The starting design, a 122-residue nanobody, sat against a mostly helical patch of coproheme decarboxylase from Listeria monocytogenes, holding it with CDR3, the framework face beside it and parts of the other two loops. All structures and binding outcomes described here were computed, not measured.

Target sequence: MNEAVKTLDGWFCLHDFRSIDWAAWRELNPGNQELMLNELSHFLSDMEITKNIGEGEHTIYSILGQKADLVFFTLRDSLEALNEVENRFNKLAIADYLLPTYSYISVVELSNYLASHMAGGDDPYQNKGVRARLYPALPPKKHICFYPMSKKRDGADNWYMLPMEERQQLIRDHGLIGRSYAGKVQQIIGGSIGFDDYEWGVTLFSDDALEFKRIVTEMRFDEASARYAEFGSFFIGNLLLSEQLSKLFTI

Starting nanobody: QVQLQESGGGLVQAGGSLRLSCAASGRTSDIAQVGWFRQAPGKEREFVAAVVWDDGSTYNADSVKGRFTISRDNAKNTVSLQMNSLKPEDTAVYYCAALVRSEGRGRPEFYWGQGTQVTVSS

In silico complex, binder last:
């Protein structure tokens, strides 16, 4: 009988993907546009205050292609705090021009085994190294890549029916690929079992977007991914600083 | 459904002060934000300052920071713009605008006043 993997959990994550209603936006009086952009700027200033006191994280990326135009990526220590942010955002006047496209809810996680080893018998939630992995800062990298993924449960390719030792070997082999991209790609991996349609939400950050192609290509040939992984849609974006938002909407 | 009336404009020497007022009437309970804009002759209308109705937070354009202060009078449904250290470049028609939340599923509504002239002589 296979035992369920235990985790420690950190930030609750919301990826909020929006598309801009450009036709409706272009028809607005420029003064009306500015009034709404100032309301958005005020909201973002409050998000910065929350970040500066260590109670959350946030970032915005401009998404390329037709799947979305923007992502608002928010980290909080509870679902209640995420819901408060989401509700306040949707009450902004500009939100009526930011059409919902996709969303993803997840939780940053760390294996209980690794966390307990790092803590040396103490409460792992009080260990500074464990907390830094559970509550990471969002890096100010030029590019983002987000994709949801699951492990297959199809016949012979059932990840959850593998003996624990076999899963651990596959995870170690996969981890070697991830470590070879240290300094090039930063990852935030959110567990989403019980929260969303896939089992993980993977967020990648890099100053060189070709690193996303390189790491994902290499992972395609790793057995954990090649045999067992199932990927959702990929979202690729460029960092959008809050002072650049009004420039984006300026026609 | 919301009417805005500006007042307090006039002629003033450079370095002087004026206080503009914007009185809101009609269905004022749904106002979310009130802002001031200005338009100089031959130029496009530009943002000056705004106040959020619920919590009193304010925003100013960079060109007026430190000189202009927007405030809300809780009792009177009015918004004021205190303009200090006025410069000839501040000469414009000043407009009050309100962003109003629609009840239900409508998009936000916008209302504008008629404008009040401010002239700053050198």
């Amino acid at each position: 009988m296979n035992e369920a993997v235990k985790t420690l959990d950190g930030w609750f994550c919301l990826h909020d993907f929006r598309s801009i209603d450009w036709a409706a936006w272009r028809e607005l009086n420029p003064g009306n546009q500015e009034l709404m952009l100032n309301e958005l700027s005020h909201f973002l200033s409050d998000m910065e205050i929350t970040k500066n006191i260590g109670e959350g994280e946030h970032t915005i990326y401009s998404i390329l292609g037709q799947k979305a135009d923007l992502v608002f990526f928010t980290l909080r220590d509870s679902l209640e705090a995420l819901n408060e942010v989401e509700n306040r955002f949707n009450k902004l006047a500009i939100a009526d021009y930011l059409l919902p496209t996709y969303s993803y809810i997840s939780v940053v996680e760390l294996s209980n085994y690794l966390a307990s080893h790092m803590a040396g018998g103490d409460d792992p939630y009080q260990n500074k190294g464990v907390r830094a992995r559970l509550y990471p800062a969002l890096p100010p990298k030029k590019h983002i890549c987000f994709y949801p993924m699951s492990k297959k449960r199809d016949g012979a390719d059932n990840w959850y029916m593998l003996p624990m030792e076999e899963r651990q070997q596959l995870i170690r082999d996969h981890g070697l690929i991830g470590r070879s991209y240290a300094g090039k790609v930063q990852q935030i991996i959110g567990g989403s079992i019980g929260f969303d349609d896939y089992e993980w939400g993977v967020t990648l950050f890099s100053d060189d977007a070709l690193e996303f192609k390189r790491i994902v290509t290499e992972m395609r040939f790793d057995e954990a991914s090649a045999r067992y992984a199932e990927f959702g849609s990929f979202f690729i974006g460029n960092l959008l600083l809050s002072e650049q938002l009004s420039k984006l909407f300026t026609i | 459904q919301v009417q805005l009336q500006e007042s307090g404009g006039g002629l003033v020497q450079a370095g002087g002060s004026l206080r503009l007022s914007c009185a809101a009437s009609g269905r004022t309970s749904d106002i979310a934000q009130v802002g001031w804009f200005r338009q100089a002759p031959g130029k496009e209308r530009e943002f000056v300052a705004a106040v959020v109705w619920d919590d009193g937070s304010t925003y100013n354009a960079d060109s007026v920071k430190g000189r202009f202060t927007i405030s809300r009078d809780n009792a009177k449904n009015t918004v004021s713009l205190q303009m200090n250290s006025l410069k000839p470049e501040d000469t414009a028609v000043y407009y009050c605008a309100a962003l109003v939340r629609s009840e239900g599923r409508g998009r936000p509504e916008f209302y504008w006043g008629q404008g009040t002239q401010v002239t700053v002589s050198s």

Residues are numbered sequentially along each chain, without an antibody scheme. The target's Leu35 lay among the binder's Gln33, Phe37, Leu99 and Phe110. Farther along that helix, Asn38 met the binder's Phe47 and Tyr59, and His42 met Val52 and Tyr59. In CDR3, Arg107 and Pro108 covered the target's Asp96 and Tyr97, with the arginine also reaching Asp21. Each mutant was made from the best design so far, the template, and compared with it.

Changing proline 108 to threonine, in CDR3, was predicted to reduce affinity. The proline had rested on the target's Ala93, Asp96 and Tyr97, and the mutant could not be placed reliably on the target. Proline offers a nonpolar ring and restricts the backbone, so threonine may have cost both packing and loop shape.

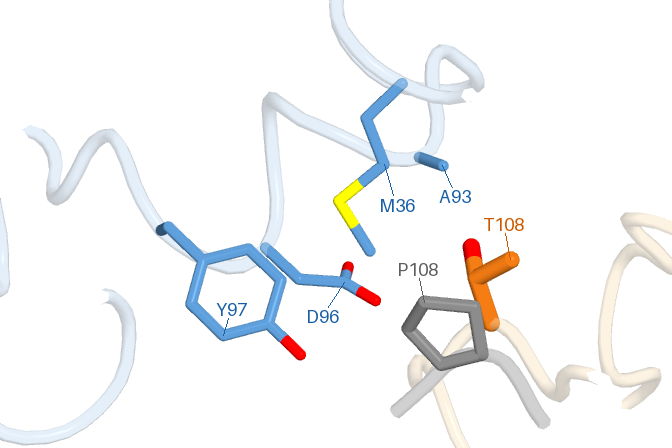
Proline 108 to threonine near the target's Met36, Ala93, Asp96 and Tyr97, with the old side chain gray, the new one orange and target residues blue. Each close-up shows one of several predicted models, with close polar atoms joined by dashes; the text goes by what most predictions agree on, which may be fewer bonds.

Leucine 99 to tyrosine, also in CDR3, shifted predicted binding very unfavorably. The leucine had lain against the target's Leu35 and Ala93, bridging two helices, and with tyrosine no dependable binding mode emerged. A long, rigid ring was probably too much for that space.

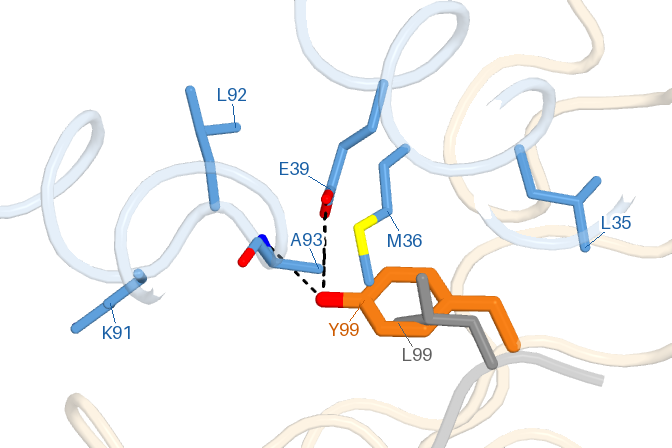
Leucine 99 to tyrosine, with the target's Leu35, Met36, Glu39, Lys91, Leu92 and Ala93.

With leucine 99 to arginine, the binder was expected to hold the target far less avidly. The complex again became uncertain. Arginine is flexible, but it would bring a charge between two nonpolar side chains, and burying a charge without a partner is costly.

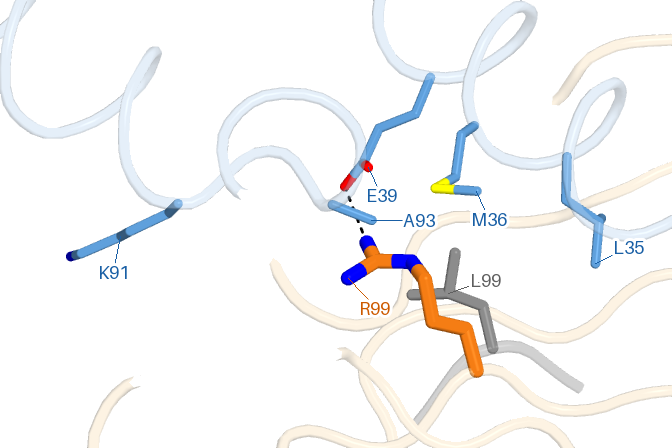
Leucine 99 to arginine, with the target's Leu35, Met36, Glu39, Lys91 and Ala93.

Tyrosine 59 to phenylalanine together with leucine 99 to tyrosine was predicted to bind far worse than the template. Tyr59, in CDR2, had lain on the target's Asn38 and His42, but this mutant gave no trustworthy contacts to compare. Tyr99 alone had already been very damaging, so the pair said little about the hydroxyl at 59.

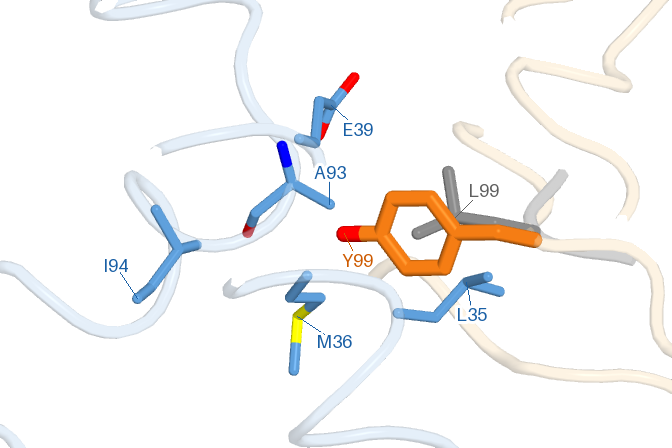
Leucine 99 to tyrosine, with the mutant laid onto the earlier design's pose, near the target's Leu35, Met36, Glu39, Ala93 and Ile94.

Leucine 99 to isoleucine enhanced the computed affinity, and this mutant became the template. Isoleucine touched the same target residues, Leu35 and Ala93. Nearby, the binder's Gln33 moved from the target's Leu35 to Glu39, and its Phe47 lost touch with Glu34. These contacts do not clearly explain the gain, though branching closer to the backbone may have improved the fit while preserving size and nonpolar character.

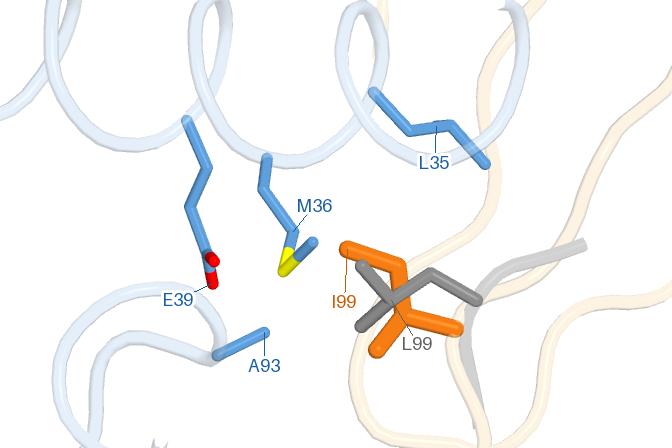
Leucine 99 to isoleucine, with the target's Leu35, Met36, Glu39 and Ala93.

Alanine 97 to histidine, at the base of CDR3, moved predicted binding sharply in the wrong direction. The alanine's methyl group had touched the target's Leu35, and the mutant had no well-defined position on the target. I would infer that there was no room for a polar ring so close to that leucine.

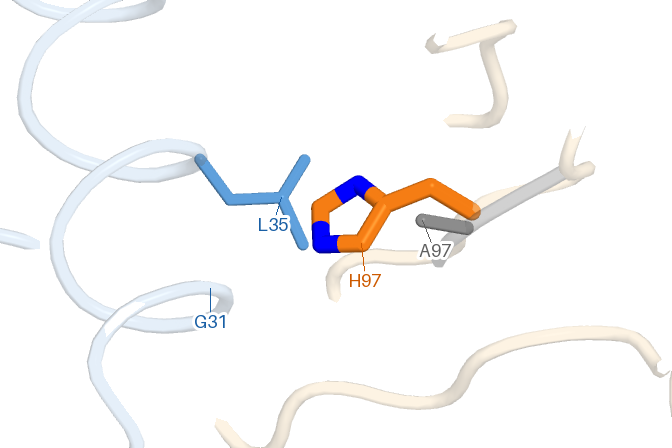
Alanine 97 to histidine, with the mutant laid onto the earlier design's pose, near the target's Gly31 and Leu35.

With glycine 106 to aspartate, in CDR3, the binder was expected to bind much as before. Both residues only grazed the target's Asp96, which may be why the added negative charge did no evident harm. Hydrogen bonds appeared elsewhere, from the binder's Ser57 to the target's His42 and from its Tyr59 to the backbone of Asn38 and Glu39, but brought no net benefit, and the glycine stayed.

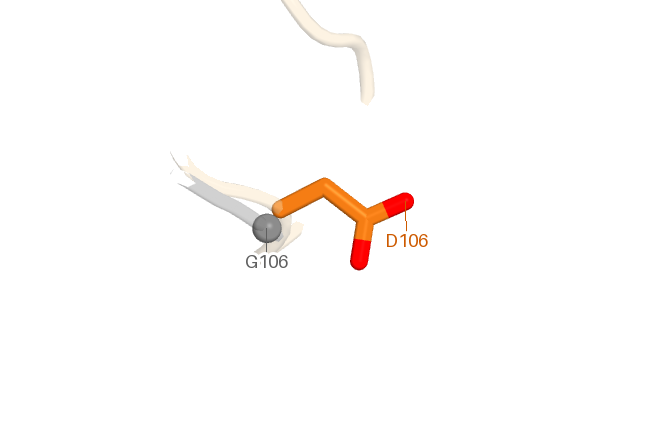
Glycine 106 to aspartate, with no target residue close enough to be drawn.

Relative to the template, alanine 32 to histidine was predicted to bind far better, and it was carried forward. The alanine, in CDR1, had made no consistent contact with the target. Histidine reached the target's Glu39, lying against it and forming a hydrogen bond. An imidazole can donate a hydrogen bond to a carboxylate, and here it seems to have extended the interface without displacing anything.

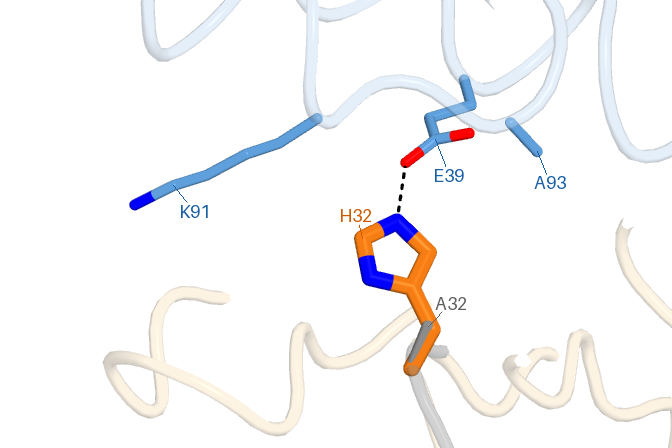
Alanine 32 to histidine, with the target's Glu39, Lys91 and Ala93.

Histidine 32 to tyrosine combined with arginine 107 to tyrosine greatly reduced the predicted affinity. Tyr32 kept both interactions with the target's Glu39, touched Ala93 and hydrogen-bonded to the Lys91 backbone. Tyr107 stayed on the target's Asp96 and Tyr97 and reached Ala24, but traded the salt bridge to Asp21 for a hydrogen bond and lost the bond to the Asp96 backbone. The binder's Phe37 also picked up Gly31. So many contacts give no obvious reason for so large a loss, and neither change can be blamed alone.

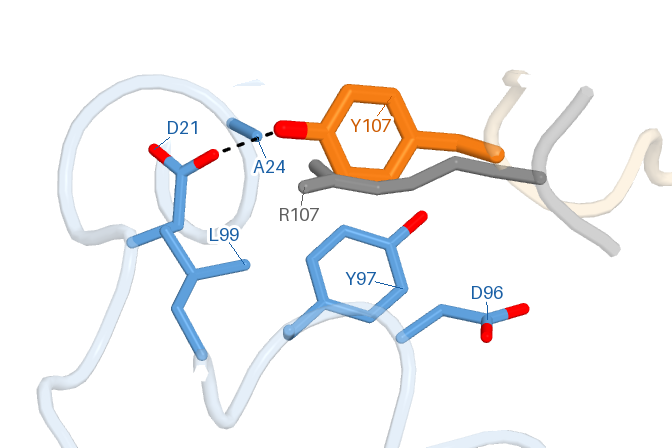
Arginine 107 to tyrosine, with the target's Asp21, Ala24, Asp96, Tyr97 and Leu99.

Arginine 107 to leucine left computed binding about where it was, and the template was unchanged. Leucine gave up the salt bridge to the target's Asp21 and the hydrogen bond to the Asp96 backbone, yet still lay on Asp96 and Tyr97. Either those polar links were worth little, as exposed ones often are, or better nonpolar packing made up for them.

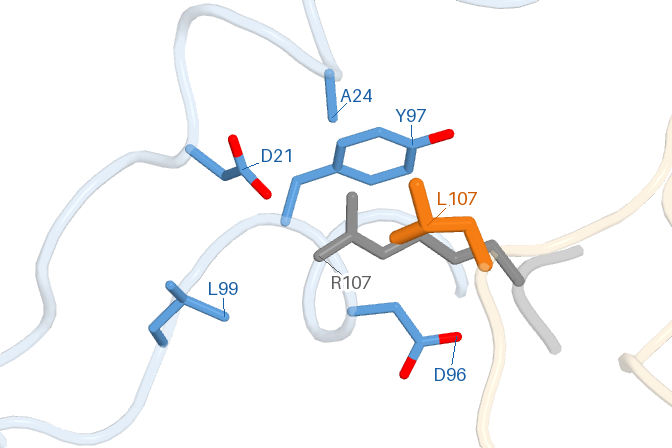
Arginine 107 to leucine, with the target's Asp21, Ala24, Asp96, Tyr97 and Leu99.

With arginine 107 to serine, the binder was expected to bind less avidly. Serine lost the same polar links, but it also lost the target's Tyr97 and merely brushed Asp96. Set beside leucine, this suggests that the position needed enough hydrocarbon to cover those two residues, something arginine's long stem had supplied.

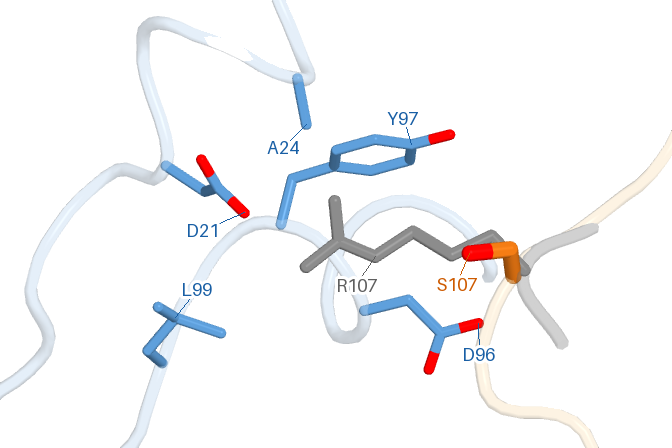
Arginine 107 to serine, with the target's Asp21, Ala24, Asp96, Tyr97 and Leu99.

Tyrosine 59 to serine with alanine 98 to leucine was predicted to bind about as well as the template and was not kept. Position 59 exchanged its contact with the target's His42 for a hydrogen bond to Asn38, while position 98, in CDR3, had no lasting contact as either residue. The binder's Gln33 returned to the target's Leu35, adding a hydrogen bond to its backbone, and Phe37 gained Gly31. The ring at 59 looked dispensable, at least in this pairing.

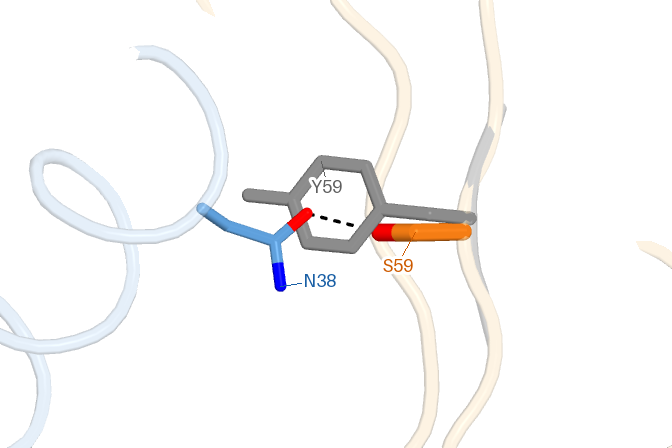
Tyrosine 59 to serine, with the old binder laid onto the new pose, near the target's Asn38.

Glycine 106 to arginine together with arginine 107 to leucine enhanced the predicted affinity, giving a new template. Where glycine had scarcely reached the target, Arg106 took over the salt bridge to Asp21 and the hydrogen bond to the Asp96 backbone, while Leu107 covered Asp96 and Tyr97. Since the leucine alone had been neutral, the gain can be assigned to adding Arg106 beside it. Two residues now apparently shared the jobs one arginine had done.

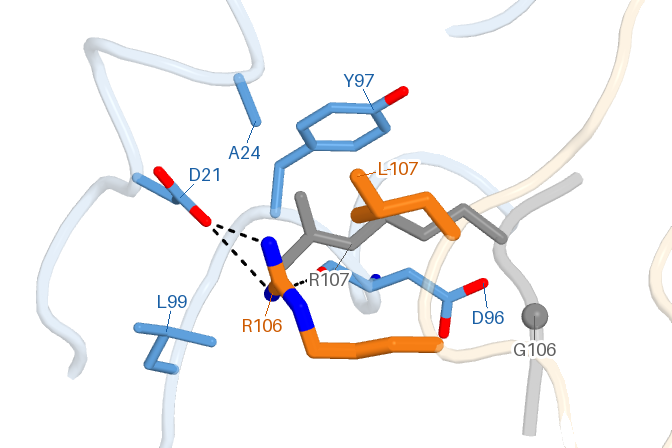
Glycine 106 to arginine and arginine 107 to leucine, with the target's Asp21, Ala24, Asp96, Tyr97 and Leu99.

Threonine 58 to serine, in CDR2, did not appreciably shift computed binding and was set aside. Both side chains only skimmed the target's His42, so the missing methyl group presumably had little to do. The neighboring Tyr59 regained contact with the target's Asn38, to no clear effect.

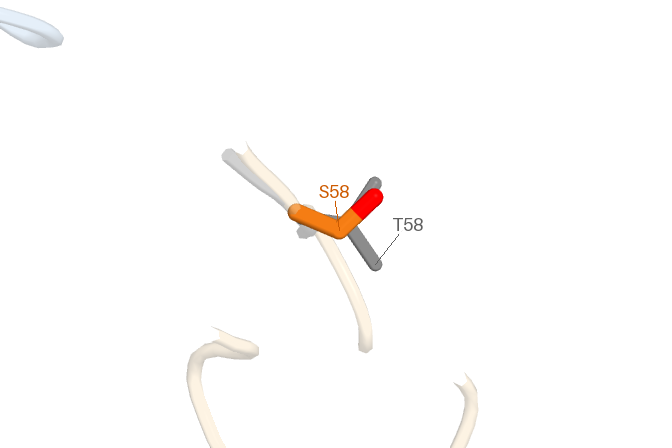
Threonine 58 to serine, with no target residue close enough to be drawn.

With isoleucine 99 to histidine, the binder was expected to bind far less avidly. The isoleucine had been seated against the target's Leu35 and Ala93, and without it the binding geometry was unresolved. Histidine, like tyrosine and arginine, has a flat, polar end, which probably suited this nonpolar spot poorly.

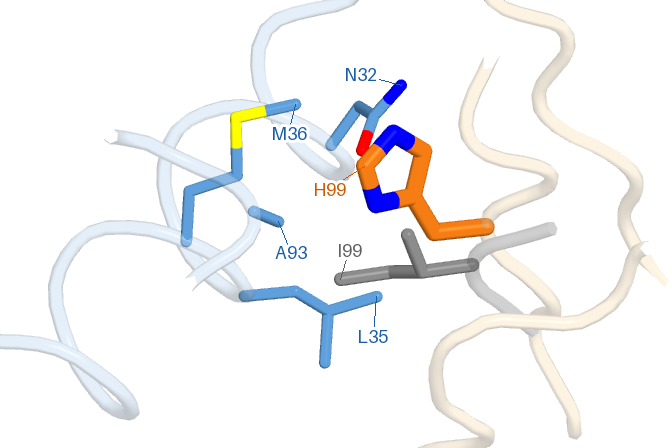
Isoleucine 99 to histidine, with the target's Asn32, Leu35, Met36 and Ala93.

Aspartate 54 to glycine with threonine 58 to serine was predicted to bind about the same, so the template stood. Position 54, in CDR2, had no regular contact before or after, and position 58 remained at the fringe of the target's His42. Neither appeared to contribute much.

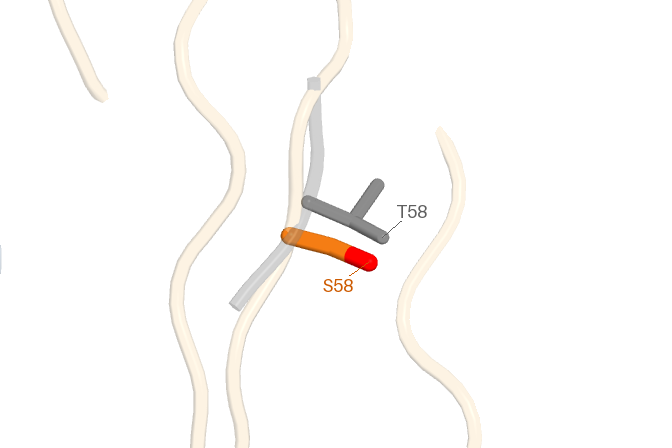
Threonine 58 to serine in the double mutant, with no target residue near enough to be drawn.

The best design overall carried alanine 32 to histidine, leucine 99 to isoleucine, glycine 106 to arginine and arginine 107 to leucine. It was predicted to bind far better than the start, with a confidently modelled interface.

Final nanobody: QVQLQESGGGLVQAGGSLRLSCAASGRTSDIHQVGWFRQAPGKEREFVAAVVWDDGSTYNADSVKGRFTISRDNAKNTVSLQMNSLKPEDTAVYYCAAIVRSEGRRLPEFYWGQGTQVTVSS

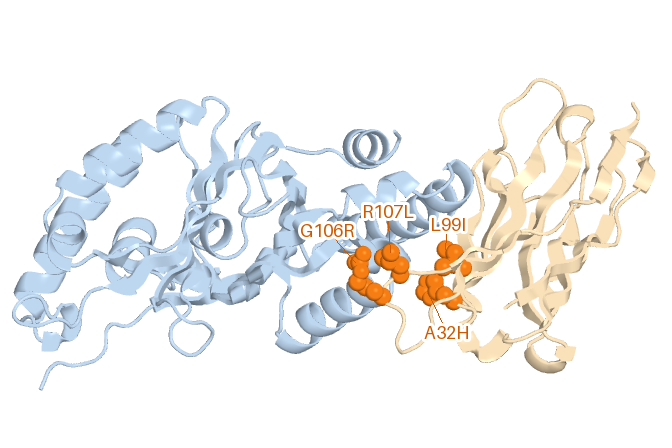
The whole final complex, with the target pale blue, the binder pale orange and the side chains that differ from the start as orange spheres.

The predictions favored a snug nonpolar center on the target's Leu35 and Ala93, with a branched aliphatic residue at binder position 99, preferably isoleucine, and a small one at 97. Around it, the binder's Phe37, Phe47, Phe110 and Trp112 lined the target helix running from Gly31 to Asn38, although they were never varied. Over the target's Asp96 and Tyr97, the models preferred proline at 108 and a substantial hydrocarbon surface, such as leucine's, at 107.

At the rim they favored partners for the target's acidic residues: histidine at 32 for Glu39 and, alongside Leu107, arginine at 106 for Asp21. The binder's unchanged Arg101 also paired with Asp96 in the final model and hydrogen-bonded to the backbone from Asn90 to Leu92. The CDR2 changes that could be judged made little predicted difference. The things to avoid were aromatic or charged side chains at 99, a bulky ring at 97, serine at 107, threonine at 108, and tyrosines at 32 and 107 together.